Side-chain changes in an antibody Fv modelled against a Bacillaceae FeS cluster biogenesis protein

The Fv covers a surface where a helix near the target's N-terminus lies beside short strands, a lysine-bearing helical turn and a loop near the C-terminus. The target is an FeS cluster biogenesis domain-containing protein from Bacillaceae, possibly a single domain of it. All structures and outcomes here are computed predictions, and none comes from an assay.

Target: MKVHFTELAKDQLDSYYNEHQQQAGLQLLYDTDGCGCSVDGVFILTIQDEQEHVDMELSSNYRPVGIESRHAVFLDEEMTVDFLPKYQTFMLKSDQQIINPRMRFVSRRENDGEET

Starting design: VH: QVQLPESGPRLVKPSETLSLTCSVSGESIDYEYYSWTWIRQHPGKGLEWIGNINNVGFKAYSPSLKTRLTISIDTSKNQFYLRLNSATAADTAVYYCARGLFITDDDVVHLFLMDVWGQGTTVTVSS VL: DIVMTQSPLSLPVTPGEPASISCRSSQSLVDSNGGNLLDWYLQKPGQSPQLLIYLVSNRFSGVPDRFSGSGSGTYFTLKISRVEAEDVGVYYCMQDYNDLYTFGQGTKVEIK

Predicted complex (target, then binder):
């Protein structure tokens, strides 16, 4: 399972990593808010949290990307993460479908962020 | 009431860096549907968009300025910033900061508009 | 790049008379959802710009109903049904179709 980041997506994420002196990998997190069922969730892009166990790593042309393996059924074998400047957000897609046309980036920090 | 005062040096020498601060008051800058925007207006000319930055630091830059331009945000100070390197006389303008708002419909963003503007600050680039 | 062209660039008016300003884009501003991504701003003398109209025809909060917008595709019009002295200033159209937010050159409305 493979994810390709476009140059626009990498440029924006590099700015975030540099500004916040971030070191952790990325995660595609399946968010089920508003539905309560696993089939009505959406993926968000976030910083990999050491307290959350990612049990599957995707092949990436950028930083390490993790998922929970139980959510792999909602993804495709080859995916692209693109950045949409007009909306200042991302798109997750494959050759066959748009998985999330406006994928949010959620910054995750442990505790208050001063210890990390 | 939301206010966006601009501040920084009014005189910049050629080849030096133009640096401005926008201080947001009356609300938090840390909101995902706002895009904090820089606009300028050259003497006797119209408005020119420079770039924007959101609460997590994602940016869009005018292609004509992109190679010299840095926009940054500090949510803890409720401020965002403009840096334009290698200033020339062509950078002489009134600089405005503005609050951009994304209009959404069912979590789909359709429109960007600038609903709150600062008072503007004049920057002159001259020897 | 999308070029925005306004006409006229200068518009002297008598109070109580109508005014009309046009804006042309170098390409269609209709997005995939059928929306026309064009807005109007006003800069009164000595003031910062203010939003007047968004998405061609929607008046922003507090904008009097004598202001109206129309148009589609590449051609748009702002009308003031009865100009008041407080309506003087420079009117700008702006496109929000792509990653470039481009303004027209401005139309200066002034009392003659």

Numbering is sequential along each chain rather than following an antibody scheme. Binder residues are marked VH or VL, and unmarked residues belong to the target. Each mutant is built on the running best, initially the starting design, and compared with it.

Mutant 1. From what the model says, VH F58R with VL L37D and D99Q likely diminishes binding. VH Phe58, in CDR-H2, originally packs against Gln12, Leu13, Phe83, Phe90 and Phe105, while its backbone hydrogen-bonds to Gln88. In the light chain, VL Leu37 grazes Lys86 and VL Asp99 rests on Pro85. The mutant has no reliable pose, so its contacts are unknown, but a charged arginine plausibly suits the largely hydrophobic pocket poorly.

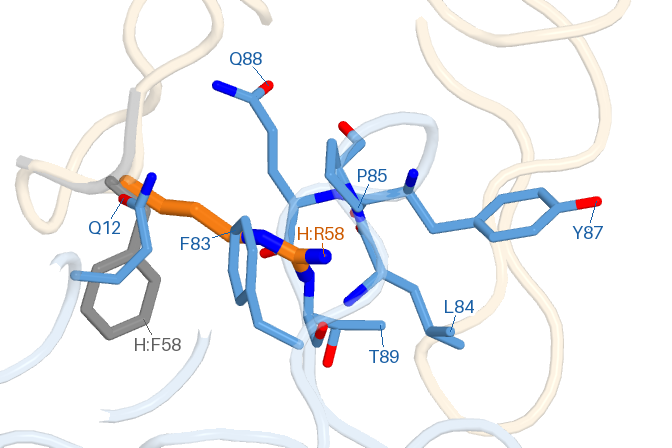
VH F58R laid onto the earlier pose near Gln12, Phe83 and Gln88, with the old side chain gray, the new one orange and target residues blue. Throughout, dashed lines are the polar contacts of just the one model drawn; the text counts only contacts that most of the models share.

Mutant 2. If we introduce VH V56F, F58Y and V109L, we expect looser binding. VH Val56 only brushes Tyr16, His20 and Phe105, and VH Val109 has no stable contact. Tyrosine keeps the ring at VH 58 but adds a hydroxyl that may be costly to bury. The complex is too uncertain to single out a cause.

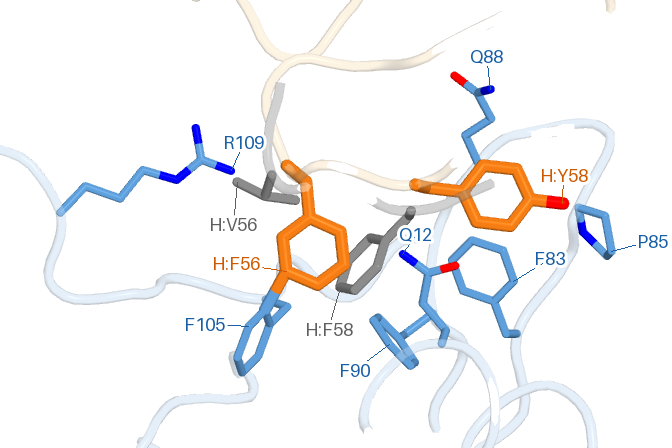
VH F58Y and V56F with Gln12, Phe83, Phe90 and Phe105.

Mutant 3. When VH V56E and A60D are introduced into the running best, predicted binding is weakened. Both original CDR-H2 residues touch the target lightly, VH Ala60 at Pro85 and Gln88. No dependable pose emerges. Carboxylates beside aromatic rings and a proline may give up water without finding a charged partner.

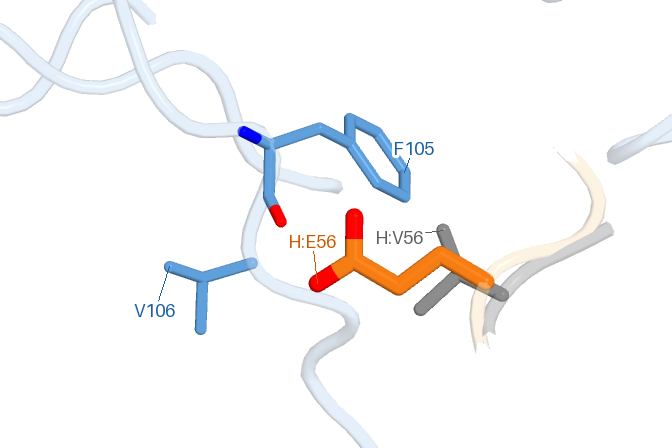
VH V56E laid onto the earlier pose beside Phe105 and Val106.

Mutant 4. The model suggests that VH V56F, F58L and V108I together diminish binding. VH Val108, in CDR-H3, has no lasting contact to lose. Leucine keeps VH 58 hydrophobic but lacks the flat ring that meets Phe83, Phe90 and Phe105. That loss may matter, although the mutant cannot be placed with confidence.

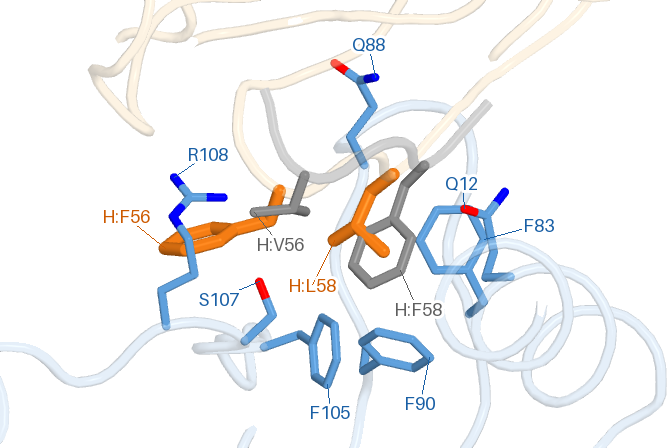
VH F58L and V56F with Phe83, Phe90, Phe105 and Ser107.

Mutant 5. If we introduce VH V56I and F58L with VL Y97L, the prediction is looser binding. Isoleucine slightly enlarges VH 56, the pocket again loses its ring, and VL Tyr97, which skims Lys86 from CDR-L3, becomes aliphatic. The pose is unresolved. VH F58L is shared with the previous mutant, which makes it a suspect without isolating it.

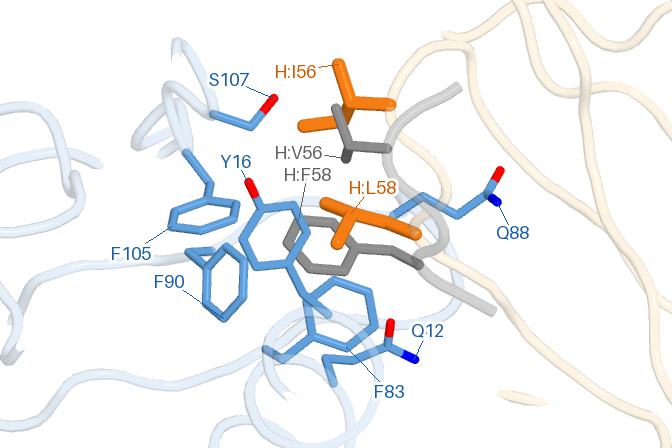
VH F58L and V56I with Tyr16, Phe83, Phe90 and Phe105.

Mutant 6. With VH V56G and G100I and VL G35A in the running best, modelled binding is weakened. The first change removes the small side chain near Phe105. The others replace glycines that make no steady contact, which could restrict the shapes of CDR-H3 and CDR-L1. No trustworthy pose is available to test either idea.

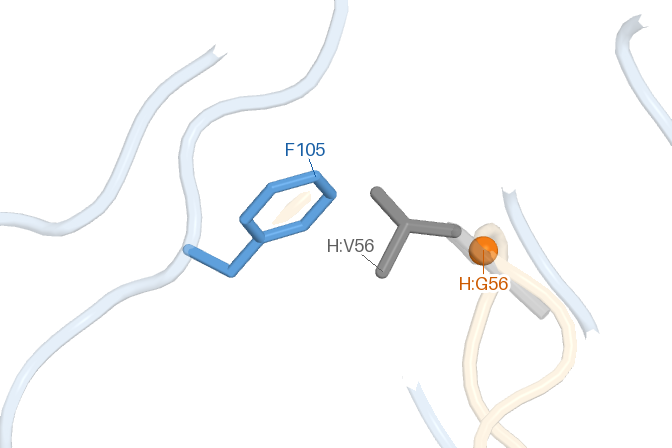
VH V56G beside Phe105.

Mutant 7. From what the model says, VH S35F and F102Y with VL Y101I likely diminish binding. VH Ser35, in CDR-H1, hydrogen-bonds to Gln88, VH Phe102 packs on Lys86 and Tyr87, and VL Tyr101 grazes Lys86. Phenylalanine at VH 35 cannot supply the serine's bond and may crowd Gln88, though the mutant's placement is uncertain.

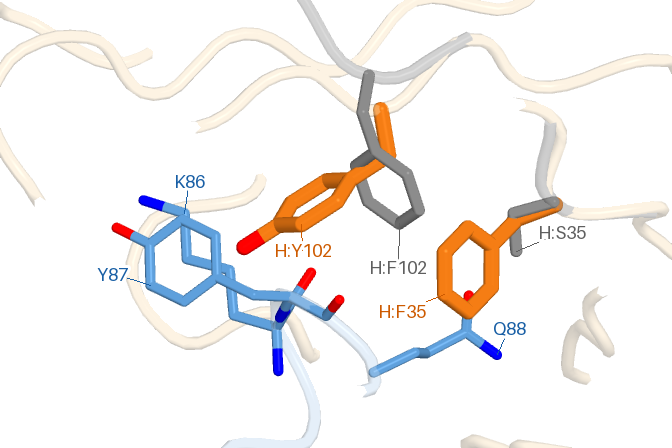
VH F102Y and S35F laid onto the earlier pose near Lys86, Tyr87 and Gln88.

Mutant 8. If we introduce VH F58W and VL Y97H, we should see looser binding in the model. The changes put a larger ring at the pocket and a smaller, more polar one near Lys86. Tryptophan may fit less well than phenylalanine, but without a credible pose this remains an inference.

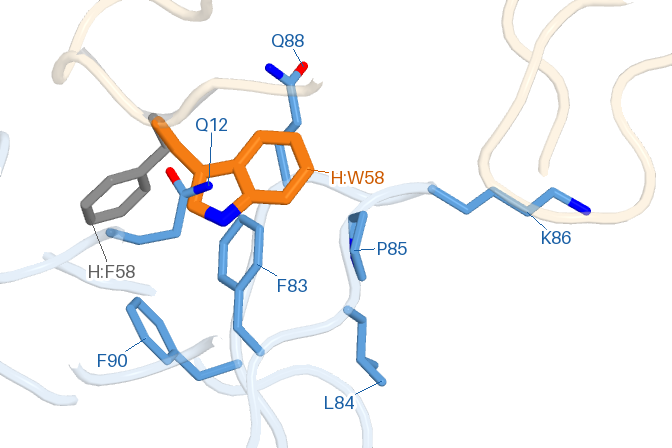
VH F58W laid onto the earlier pose near Gln12, Phe83 and Phe90.

Mutant 9. When VL D96F and Y101E are introduced, predicted binding is weakened. VL Asp96 hydrogen-bonds to Lys86 through its backbone, and VL Tyr101 barely reaches the same residue. The pair effectively swaps an acid and a ring around this lysine. No settled pose results, so the contacts do not explain the loss.

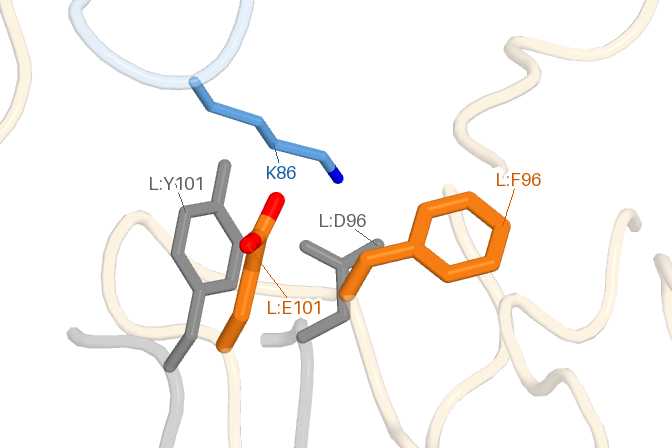
VL D96F and Y101E around Lys86.

Mutant 10. The model indicates that VH V56F with H110D greatly enhances binding. VH Phe56 packs on Tyr16, Phe105 and Ser107, where valine made only glancing contacts. VH His110 merely brushed Lys86 and Tyr87, whereas VH Asp110 packs on Tyr87 and forms a salt bridge with Arg102. VL Tyr97 and VL Tyr101 also gain hydrogen bonds to Lys86.

Aromatic packing and charge pairing probably both help, though neither change is isolated. Mutants 2 and 4 also carry VH V56F, but they lack VH H110D and replace VH Phe58. Both changes are carried forward.

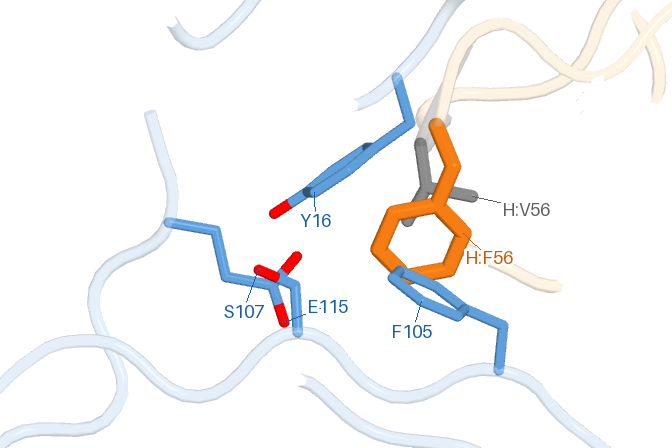
VH V56F with Tyr16, Phe105 and Ser107.

Mutant 11. If we introduce VH S35D and F56M, we expect much looser binding. A charged group replaces the hydroxyl that bonds to Gln88, and a flexible chain replaces the ring against Tyr16 and Phe105. The model no longer places the Fv reliably, and either change could be responsible.

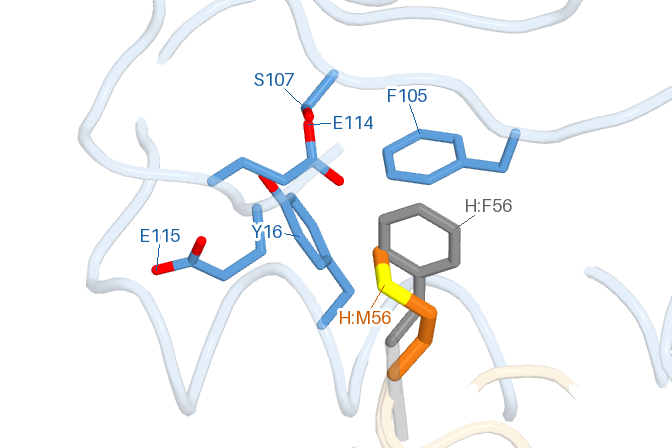
VH F56M with Tyr16, Phe105 and Ser107.

Mutant 12. When VH A60Y and D105S and VL L37F are introduced into the running best, predicted binding is improved. VH Ala60 packs only on Pro85, while the longer VH Tyr60 also reaches Lys86. VH 105 makes no steady contact in either form, and VL 37 loses its faint touch on Lys86. The hydrogen bonds from VL Tyr97 and VL Tyr101 disappear too. A ring lying against the proline and lysine is the most visible candidate for the gain, and all three changes are kept.

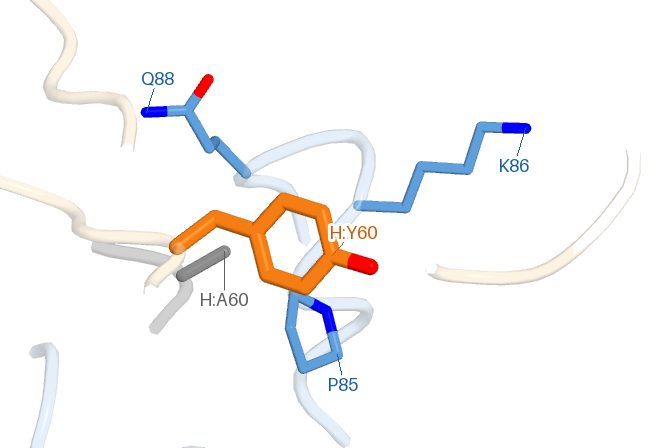
VH A60Y with Pro85, Lys86 and Gln88.

Mutant 13. From what the model says, VH S35A with VL Y101P likely diminishes binding. Alanine loses the hydrogen bond to Gln88, and proline gives up the packing of VL Tyr101 on Lys86. VH Asn52 and VH Phe102 pick up Gln88, and VL Phe37 meets Lys86. However, VH Phe56 leaves Ser107, VH Tyr60 leaves Lys86, and VL Asp96 loses a salt bridge to that lysine. The new contacts apparently fail to compensate.

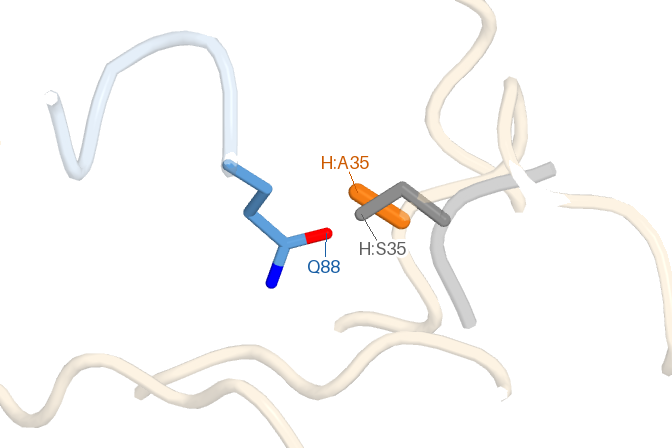
VH S35A beside Gln88.

Mutant 14. If we introduce VH Y31N and Y33E, we see tighter binding in the model. VH Tyr33 only grazes Arg104, and neither new CDR-H1 residue holds a steady contact, so direct contacts do not explain the gain. A more negative loop near Arg104 is one possible reason. Both changes join the running best.

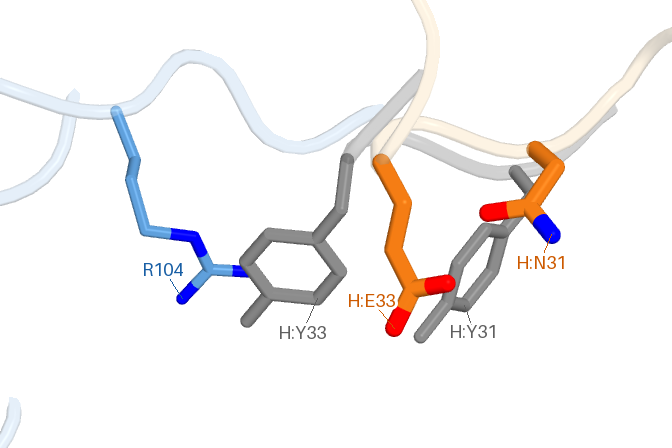
VH Y33E and Y31N near Arg104.

Mutant 15. With VH F58W and VL D96I and Y101F introduced, predicted binding is greatly weakened. VH Trp58 keeps most pocket contacts and hydrogen-bonds to the Gln12 backbone, but it loses Leu13, and VH Lys59 loses its backbone bond to Gln12. The larger ring may sit less deeply. Both VL positions keep their contacts with Lys86, and VL Tyr97 gains a backbone bond to it. Isoleucine nevertheless removes a negative charge beside that lysine, which may add to the loss.

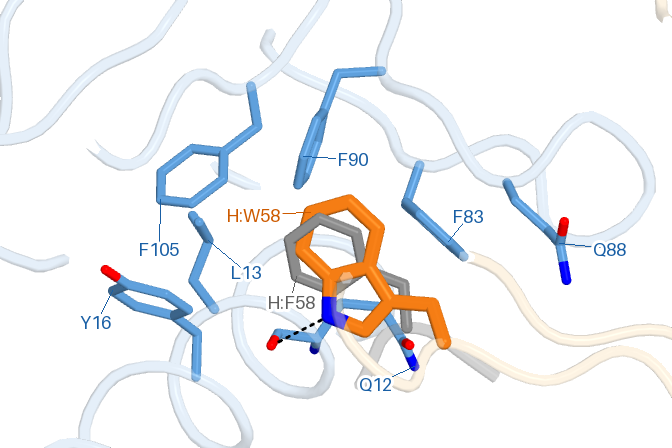
VH F58W with Gln12, Leu13, Phe83, Phe90 and Phe105.

Mutant 16. The model suggests that VH G100I, F102L and F112A together have essentially no effect on binding. In CDR-H3, VH Leu102 packs on Tyr87 as phenylalanine did, VH 100 still makes no steady contact, and VH Ala112 newly meets Lys86. Gains elsewhere, including a salt bridge from VH Lys59 to Glu19, appear to offset the Lys86 contacts lost by VH Tyr60, VL Asn98 and VL Tyr101. The running best is retained.

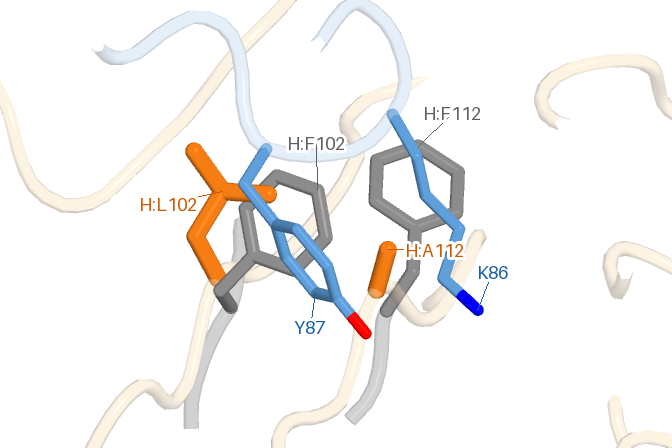
VH F102L and F112A with Lys86 and Tyr87.

The best design overall is mutant 14, which carries VH Y31N, Y33E, V56F, A60Y, D105S and H110D with VL L37F. It is predicted to bind far better than the starting design, and its modelled interface is confident.

Final design: VH: QVQLPESGPRLVKPSETLSLTCSVSGESIDNEEYSWTWIRQHPGKGLEWIGNINNFGFKYYSPSLKTRLTISIDTSKNQFYLRLNSATAADTAVYYCARGLFITSDDVVDLFLMDVWGQGTTVTVSS VL: DIVMTQSPLSLPVTPGEPASISCRSSQSLVDSNGGNFLDWYLQKPGQSPQLLIYLVSNRFSGVPDRFSGSGSGTYFTLKISRVEAEDVGVYYCMQDYNDLYTFGQGTKVEIK

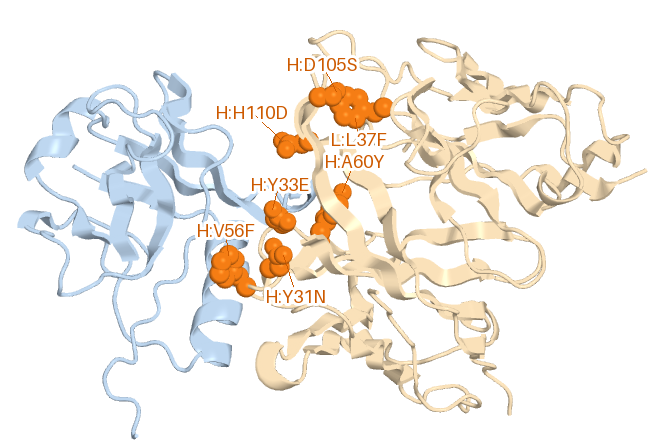
The final complex, with the target pale blue, the binder pale orange and side chains that differ from the start shown as orange spheres.

The predictions favor an aromatic CDR-H2, with phenylalanine at VH 58 in the pocket formed by Leu13, Phe83, Phe90 and Phe105, another at VH 56 against Tyr16 and Phe105, and tyrosine at VH 60 over Pro85 and Lys86. Around this core, they favor a small hydroxyl at VH 35 for Gln88 and acids facing the arginines: in the final model, VH Asp110 pairs with Arg102 and VH Glu32 with Arg104. Tyr87 takes a hydrophobic partner at VH 102, where leucine appears tolerated. Lys86 is held by the backbones of VL Asp96 and VL Asn98 and by packing from VL Tyr101.

Every mutant that replaces VH Phe58, VH Ser35, VL Asp96 or VL Tyr101 is predicted to bind less well, so these replacements are best avoided, as is a small, acidic or flexible side chain at VH 56. Because the changes always come in groups, these preferences for individual positions remain inferences.